Target, a DUF2384 domain-containing protein from Ferrimonas sediminicola: MLMDNNNYFYKALGLETGGHGVLTFDHIDKLIKITGLPREQAHSALAVSPWHGAEKLLTDEQRALLERFIQAYAATLVLHEGDYDGASHWFTSPVRGLGYNCPIDLLTSDESTQRIITVIRRIEHGVYQ

Starting nanobody: EVQLVESGGGLVQPGGSLRLSCAASGRSVSTYDGGWYRQAPGKGRELVAGISPDGGSTGYADSVKGRFTISRDNAKNTLYLQMNSLRPEDTAVYYCAFWVLRRRGGRFSNYDYWGQGTLVTVSS

Predicted starting complex, target first:
């Protein structure tokens, strides 16, 4: 848990371990830059409008989505041993254990996000894929 | 090295049915996940249905659940999509695909094979 790829990922986003800082649109931009995810797809997953440039604060919904996004992506990155290209490809691919949904499309609730985490753990233990 | 050829598309009235086939050649696809995607004019490509290598697990887009059924026959190296209760919004080019996601050394290798597409038009 401590000092794993999750820790480095949070630090790269400018967040302390544990994620206690205020999340902003700058964190979304950093997330997209670091991960290489398609901007339109990431924005859609985060309920970010095309004209958010005048906004400074995330809504409560956007904050919750970003928290879940970071959590699920961090776990994906651990599965891929720090390989952002592999992690981002998986995160945007239809996954058998998720009923052929893409992980990036399942961040709308805590329950669906936890399904992503569970699938990752099963892959790590050789149960799926 | 894998060639995928879709067939079964065409013009059909709303409420009608079509069955799409995707014949794979060049190598066996029996260890691959299979799926059908569609792309309507001016829209992005979306997954319609997916199926596991052994056929035991399937998934469907919400817009087609209960109307479409994906299946495969590994002995014939072929993927199918049965489309029932068709609607005008199902009009699209339909593509079959096979892929495998493998974890190795922190990176998934993904081998995607795509067909050329078959047009389905649902119109009165």
């Amino acid at each position: 848990m401590l000092m794993d790829n999750n820790n480095y990922f949070y630090k790269a986003l400018g967040l302390e371990t544990g994620g206690h800082g205020v999340l902003t649109f700058d964190h979304i931009d950093k997330l997209i830059k670091i991960t290489g995810l398609p901007r339109e797809q990431a924005h859609s997953a985060l309920a970010v409008s095309p004209w958010h440039g005048a906004e400074k604060l995330l809504t409560d919904e956007q904050r919750a989505l970003l928290e879940r996004f970071i959590q699920a992506y961090a776990a994906t990155l651990v599965l891929h041993e720090g390989d952002y290209d592999g992690a981002s490809h998986w995160f945007t691919s239809p996954v058998r254990g998720l009923g052929y949904n893409c992980p990036i499309d399942l961040l709308t609730s805590d329950e669906s996000t936890q399904r992503i985490i569970t699938v990752i753990r099963r892959i790590e233990h050789g149960v799926y894929q | 090295e894998v060639q995928l050829v879709e067939s079964g598309g065409g013009l059909v009235q709303p409420g009608g049915s079509l069955r799409l086939s995707c014949a794979a050649s060049g190598r066996s696809v029996s260890t691959y996940d299979g799926g059908w995607y569609r792309q309507a004019p001016g829209k992005g490509r979306e997954l319609v249905a997916g199926i596991s290598p052994d056929g035991g697990s399937t998934g469907y887009a919400d817009s087609v659940k209960g109307r479409f059924t994906i299946s495969r026959d590994n002995a014939k190296n072929t993927l199918y999509l049965q489309m029932n209760s068709l609607r005008p919004e199902d009009t699209a080019v339909y593509y079959c695909a096979f892929w495998v996601l493998r974890r190795r050394g922190g990176r998934f290798s993904n081998y995607d094979y795509w067909g050329q597409g078959t047009l389905v038009t649902v119109s009165s």

The target site combines helical residues (Leu79, His80, Gly86, His89, Trp90, Ile123) with loop residues (Glu81, Asp83, Ser93, Pro94, Arg96, Gly99, Tyr100). The binder's CDR1 and CDR2 meet Arg96 and Tyr100, while CDR3 reaches from Pro94 and Tyr100 to the helices and acidic loop. Numbering is sequential along each chain and follows no antibody scheme.

Every structure and binding outcome here is computed rather than measured. Each variant is built on the best design so far, the incumbent, and only improvements are carried forward.

## Variant 1: G105R

After G105R, does the binder bind more or less avidly?

Prediction: Apparently neither, so the incumbent stays. Gly105 in CDR3 only grazes target Glu81. Arginine could in principle pair with that acid, but it finds no lasting contact.

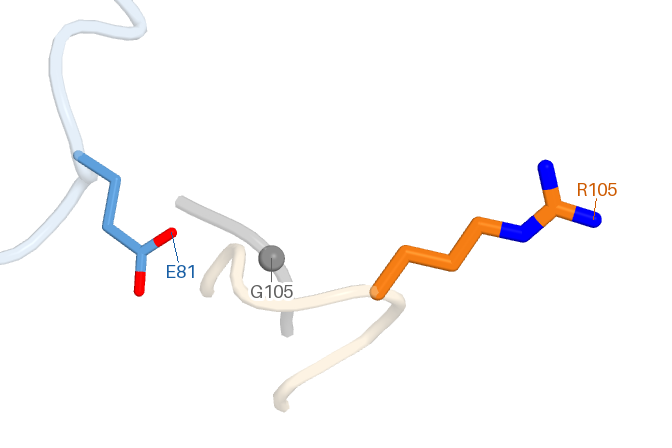
G105R near target Glu81, with the old residue gray, the new one orange and the target blue. Each close-up shows one of several predicted models, with close polar atoms joined by dashes; the text counts only contacts that most of the models share.

## Variant 2: F108Y

Is F108Y an improvement on the incumbent?

Prediction: Yes, and it is carried forward. Phe108 in CDR3 rests against target Leu79. Tyrosine keeps that contact, also meets target Ile123 and hydrogen-bonds to its backbone, so the added hydroxyl plausibly anchors the ring. Elsewhere, binder Trp99 gains a hydrogen bond to the backbone of target Pro94.

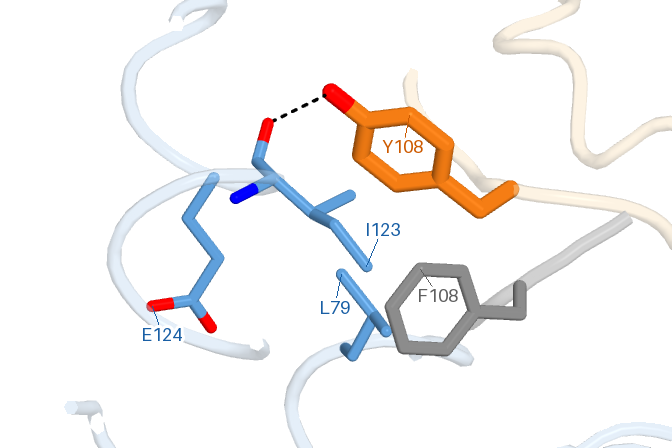
F108Y near target Leu79, Ile123 and Glu124, with the old binder laid onto the new pose.

## Variant 3: I51L+S52D

Does binding rise after I51L+S52D?

Prediction: No, it falls sharply. Both original CDR2 residues make backbone hydrogen bonds with target Tyr100, and Ser52 lies against target Arg96. The variant has no reliable binding geometry, despite offering that arginine an acid. Neither mutation can be blamed alone.

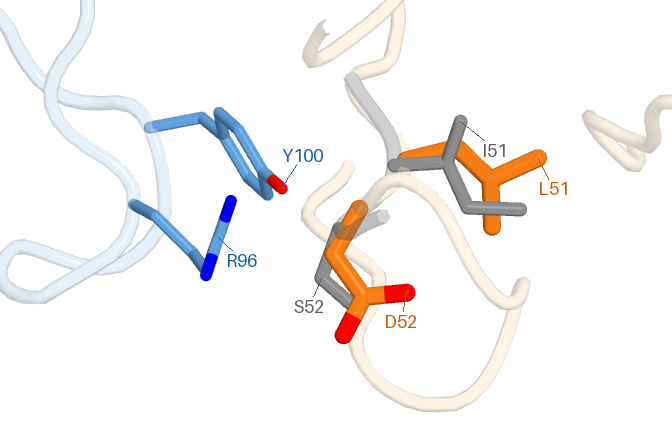
I51L+S52D beside target Arg96 and Tyr100.

## Variant 4: D33P

Will D33P let the binder engage the target more strongly?

Prediction: No, far less strongly. Asp33 in CDR1 forms a salt bridge with target Arg96 and a hydrogen bond with Tyr100. Proline's side chain can supply neither and also constrains the backbone, which may explain why no convincing complex emerges.

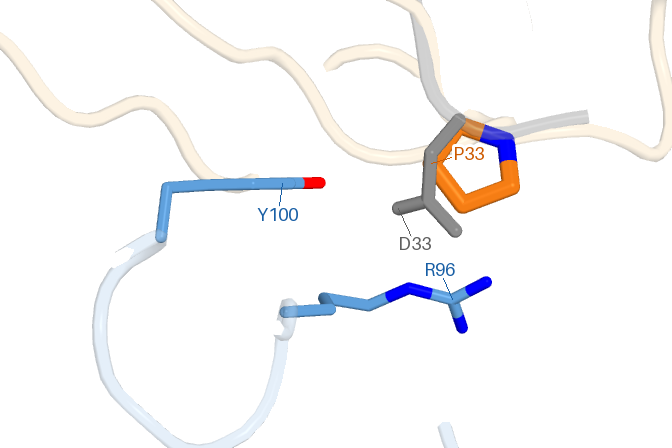
D33P laid onto the earlier pose, with target Arg96 and Tyr100.

## Variant 5: S52Q

After S52Q, is binding more or less avid?

Prediction: Much less avid, it seems. With glutamine in this CDR2 position, the binder's placement becomes uncertain. Serine fits against target Arg96 and Tyr100, where a longer side chain may lack room, a reading also consistent with the earlier aspartate.

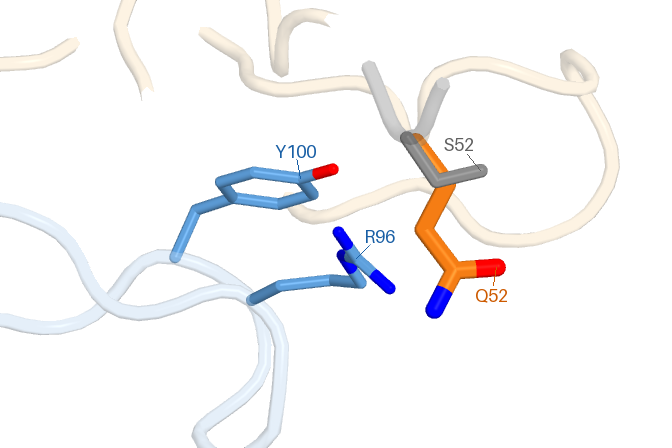
S52Q beside target Arg96 and Tyr100.

## Variant 6: N110D

Would you expect N110D to improve on the incumbent?

Prediction: No, it is a large step backward, with no dependable pose. Asn110 in CDR3 leans on target His89 and hydrogen-bonds to the Gly86 backbone. Aspartate has a similar shape, but its charge may be unwelcome in a partly buried spot near the target's acidic loop.

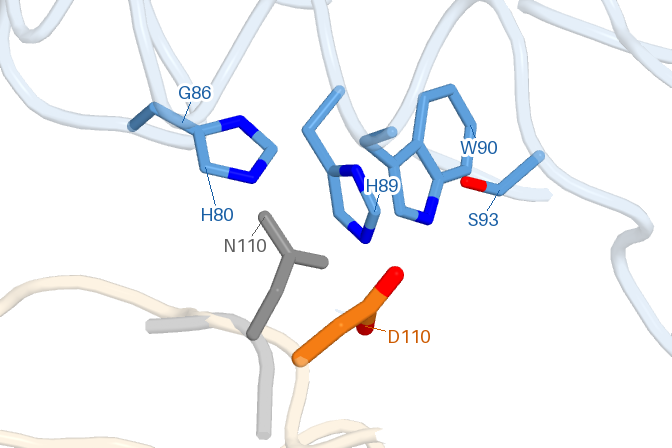
N110D among target His80, Gly86, His89, Trp90 and Ser93.

## Variant 7: D33W+N110T

Does binding rise with D33W+N110T?

Prediction: No, it drops steeply, and the binder cannot be placed reliably. Tryptophan removes the CDR1 charge that pairs with target Arg96, while threonine replaces the CDR3 amide that reaches target Gly86. Either mutation, or both, could be responsible.

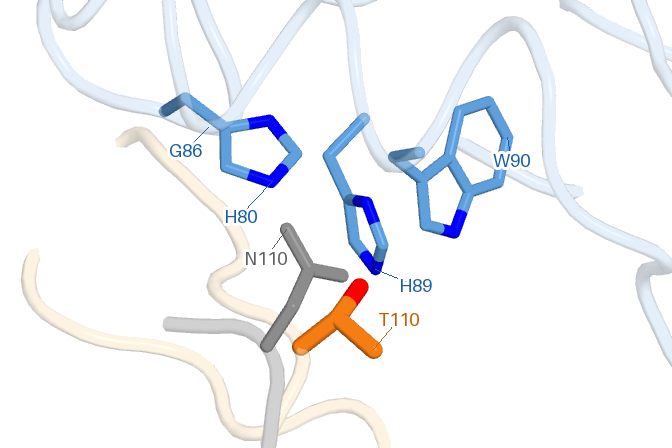
N110T laid onto the earlier pose, with target His80, Gly86, His89 and Trp90.

## Variant 8: I51W

Will I51W give the binder a stronger hold?

Prediction: No, a far weaker one, without a well-defined complex. Ile51 in CDR2 meets target Tyr100 through a backbone hydrogen bond, which tryptophan could also make. The contact alone does not explain the loss; perhaps the bulky ring distorts CDR2.

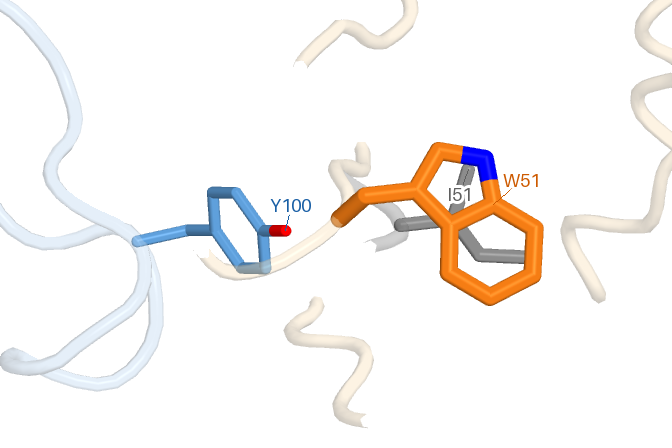
I51W laid onto the earlier pose, with target Tyr100.

## Variant 9: P53F

After P53F, does the nanobody bind more or less avidly?

Prediction: Far less avidly, it seems, and its position is unresolved. Pro53 in CDR2 nestles against target Arg96. Phenylalanine adds bulk and releases proline's backbone restraint, either of which could spoil that fit.

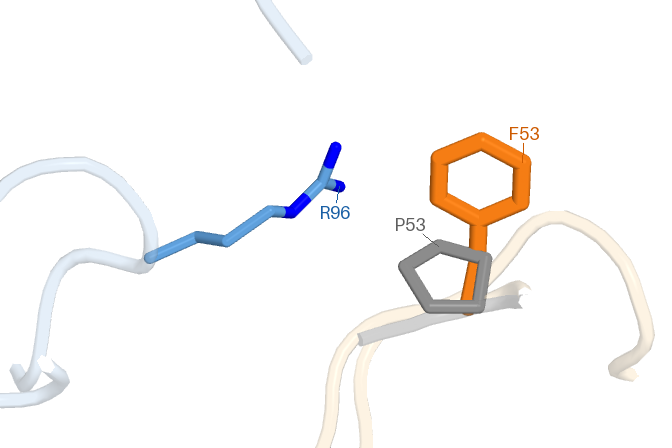
P53F laid onto the earlier pose, with target Arg96.

## Variant 10: N110L

Is N110L an advance on the incumbent?

Prediction: Yes, an improvement, and it joins F108Y. Leucine gives up asparagine's hydrogen bond to target Gly86 but still presses against His89, so that bond appears dispensable. Taken with the aspartate result, this suggests that this CDR3 position favors nonpolar packing and tolerates negative charge poorly.

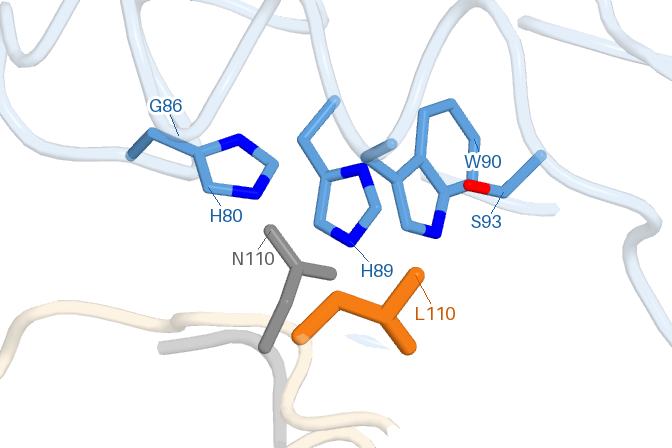
N110L among target His80, Gly86, His89, Trp90 and Ser93.

## Variant 11: S57N

Does binding rise after S57N?

Prediction: No, it stays about flat, and serine remains. Either residue at this CDR2 position merely brushes target Tyr100, so exchanging small polar side chains probably changes little at the interface.

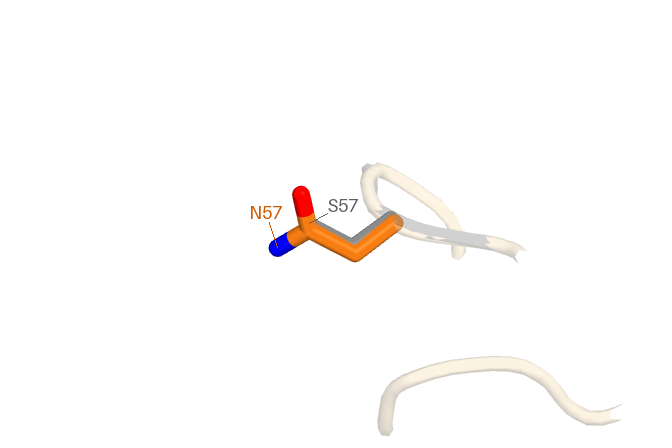
S57N, with no target residue close enough to be drawn.

## Variant 12: T58V

Will T58V let the binder engage more strongly?

Prediction: No, about as strongly, so threonine stays. Valine trades a hydroxyl for a methyl group while keeping the branched shape. This CDR2 position has only glancing contact with target Tyr100, before and after.

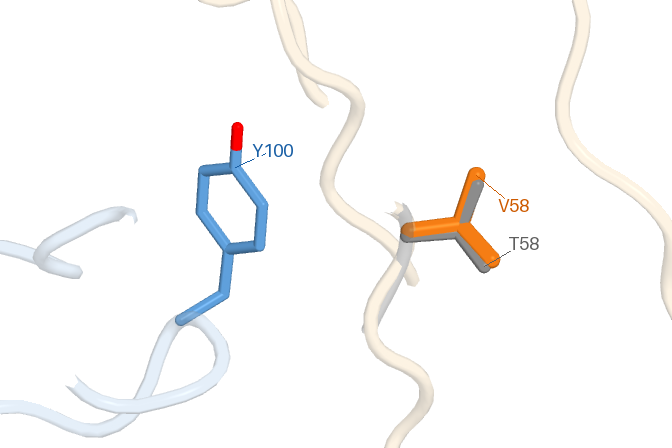
T58V near target Tyr100.

## Variant 13: S109Y

After S109Y, is the target bound more or less avidly?

Prediction: Less avidly, it seems. Ser109 in CDR3 skims target His80 and Asp83, whereas tyrosine skims only Asp83. The ring may add bulk without finding a partner, though such faint contacts explain little.

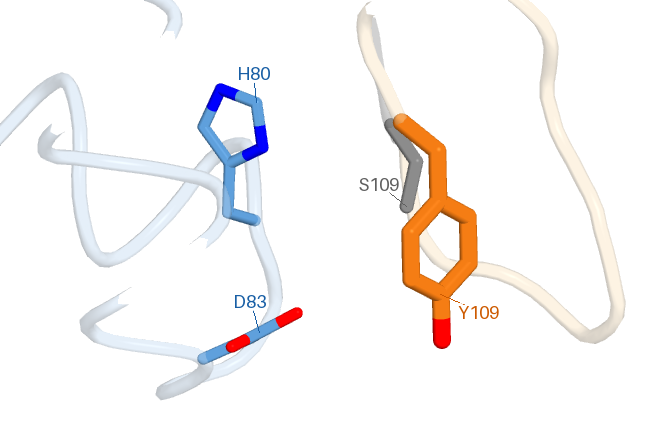
S109Y near target His80 and Asp83.

## Variant 14: R107A+S109R

Would you expect R107A+S109R to improve on the incumbent?

Prediction: Yes, and both mutations are kept. Arg107 in CDR3 lies along target His80, Glu81 and Asp83, forming a salt bridge with the last. Now Arg109 supplies that bridge, Ala107 sits against Glu81, and binder Tyr108 gains a backbone-to-backbone hydrogen bond with target Leu79. Moving the charge may let the loop seat more closely, but the credit belongs to the pair.

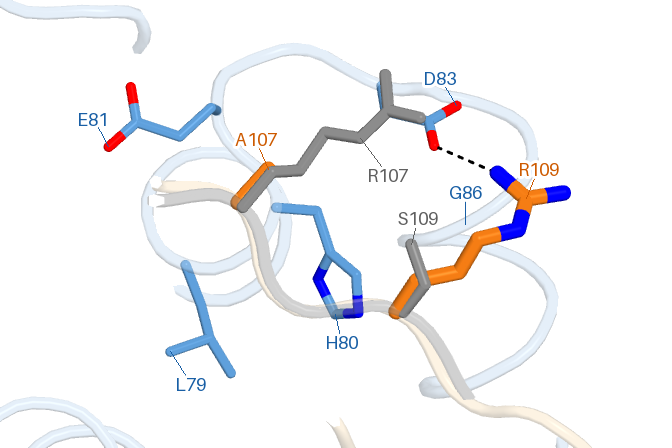
R107A+S109R with target Leu79, His80, Glu81, Asp83 and Gly86.

## Variant 15: D33N

Does binding rise after D33N?

Prediction: No, it falls a long way, leaving no trustworthy pose. Asparagine preserves the CDR1 aspartate's size and can still hydrogen-bond, but cannot form a salt bridge with target Arg96. So conservative a change points to the charge as important.

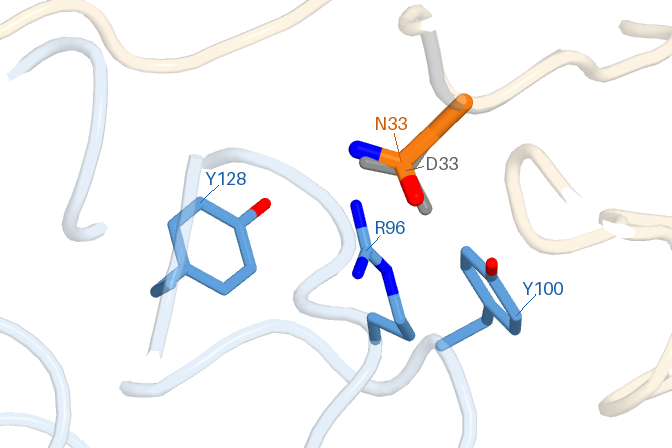
D33N laid onto the earlier pose, with target Arg96, Tyr100 and Tyr128.

## Variant 16: D33I

Will D33I make the nanobody engage more strongly?

Prediction: No, much less strongly, and its placement is doubtful. Isoleucine offers neither aspartate's charge for target Arg96 nor its hydrogen bond for Tyr100. Nonpolar bulk appears to be no substitute in this part of CDR1.

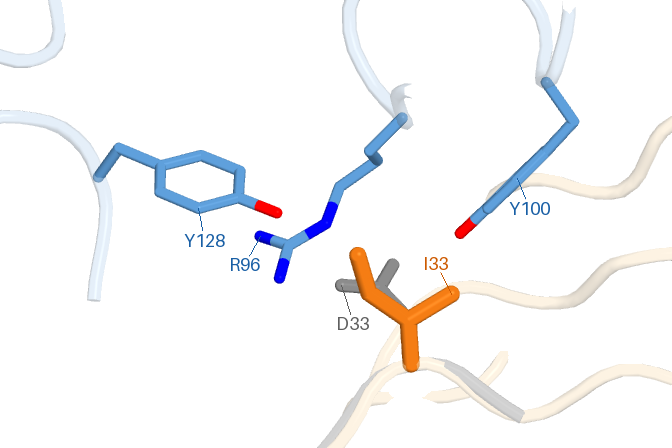
D33I laid onto the earlier pose, with target Arg96, Tyr100 and Tyr128.

## Variant 17: G50R

After G50R, does the binder bind more or less avidly?

Prediction: Much less avidly, it seems, with no settled arrangement. Gly50 in CDR2 scarcely contacts target Tyr100, but its lack of a side chain may leave room for that ring. Arginine could crowd the space and also repel target Arg96.

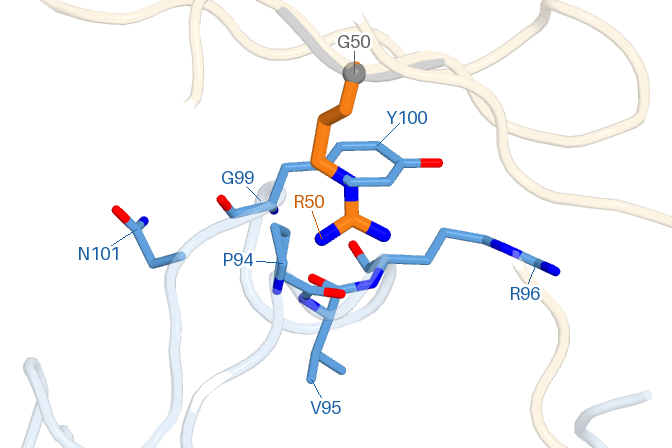
G50R laid onto the earlier pose, with target residues including Pro94, Arg96 and Tyr100.

## Variant 18: D33E+I51S

Is D33E+I51S an improvement on the incumbent?

Prediction: No, a large step backward. The binder adopts a different pose. In place of the old contacts with target Arg96 and Tyr100, binder Glu33 hydrogen-bonds to target Ser49 and binder Ser51 grazes target Trp51. Keeping the charge does not suffice here, though glutamate's extra length cannot be separated from the loss of isoleucine.

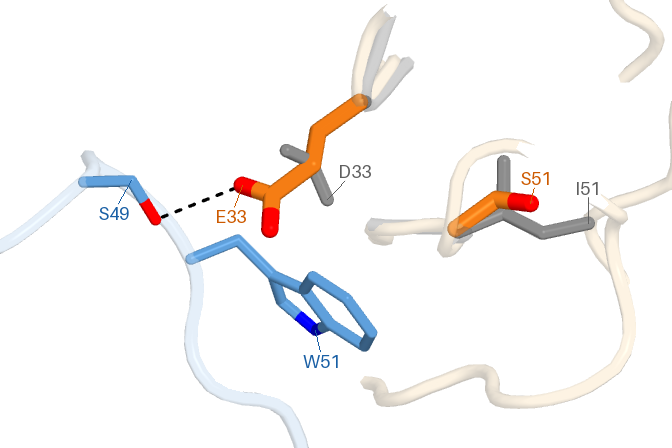
D33E+I51S near target Ser49 and Trp51, with the old binder laid onto the new pose.

## What does this target want?

The best design carries R107A+F108Y+S109R+N110L and is predicted to bind far better than the start, with a confidently modelled interface.

Final sequence: EVQLVESGGGLVQPGGSLRLSCAASGRSVSTYDGGWYRQAPGKGRELVAGISPDGGSTGYADSVKGRFTISRDNAKNTLYLQMNSLRPEDTAVYYCAFWVLRRRGGAYRLYDYWGQGTLVTVSS

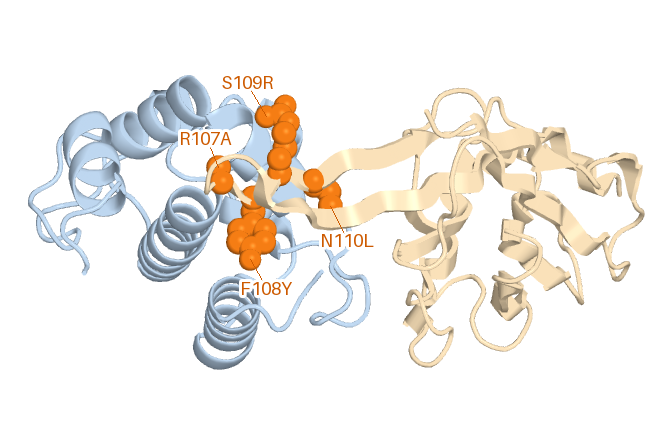
The final complex, with the target pale blue, the binder pale orange and the side chains that differ from the start as orange spheres.

At target Arg96 and Tyr100, the predictions favor a short acid at binder position 33, alongside the compact CDR2 run of Gly50, Ile51, Ser52 and Pro53. Target Pro94 is covered by binder Tyr37, Leu47 and Trp99. Binder Leu101 meets target Trp90 and Ile123, and binder Asp112 hydrogen-bonds to target His89. No variant tests these last five binder positions.

The predicted gains lie in CDR3: a hydroxyl-bearing ring at 108 for target Leu79 and Ile123, leucine at 110 against target His89, and alanine at 107 together with arginine at 109 to pair with target Asp83.

The predictions argue against replacing binder Asp33, enlarging positions 50 to 53, or placing aspartate at 110 or tyrosine at 109. The mutations tried on the fringe, at 57, 58 and 105, make little computed difference.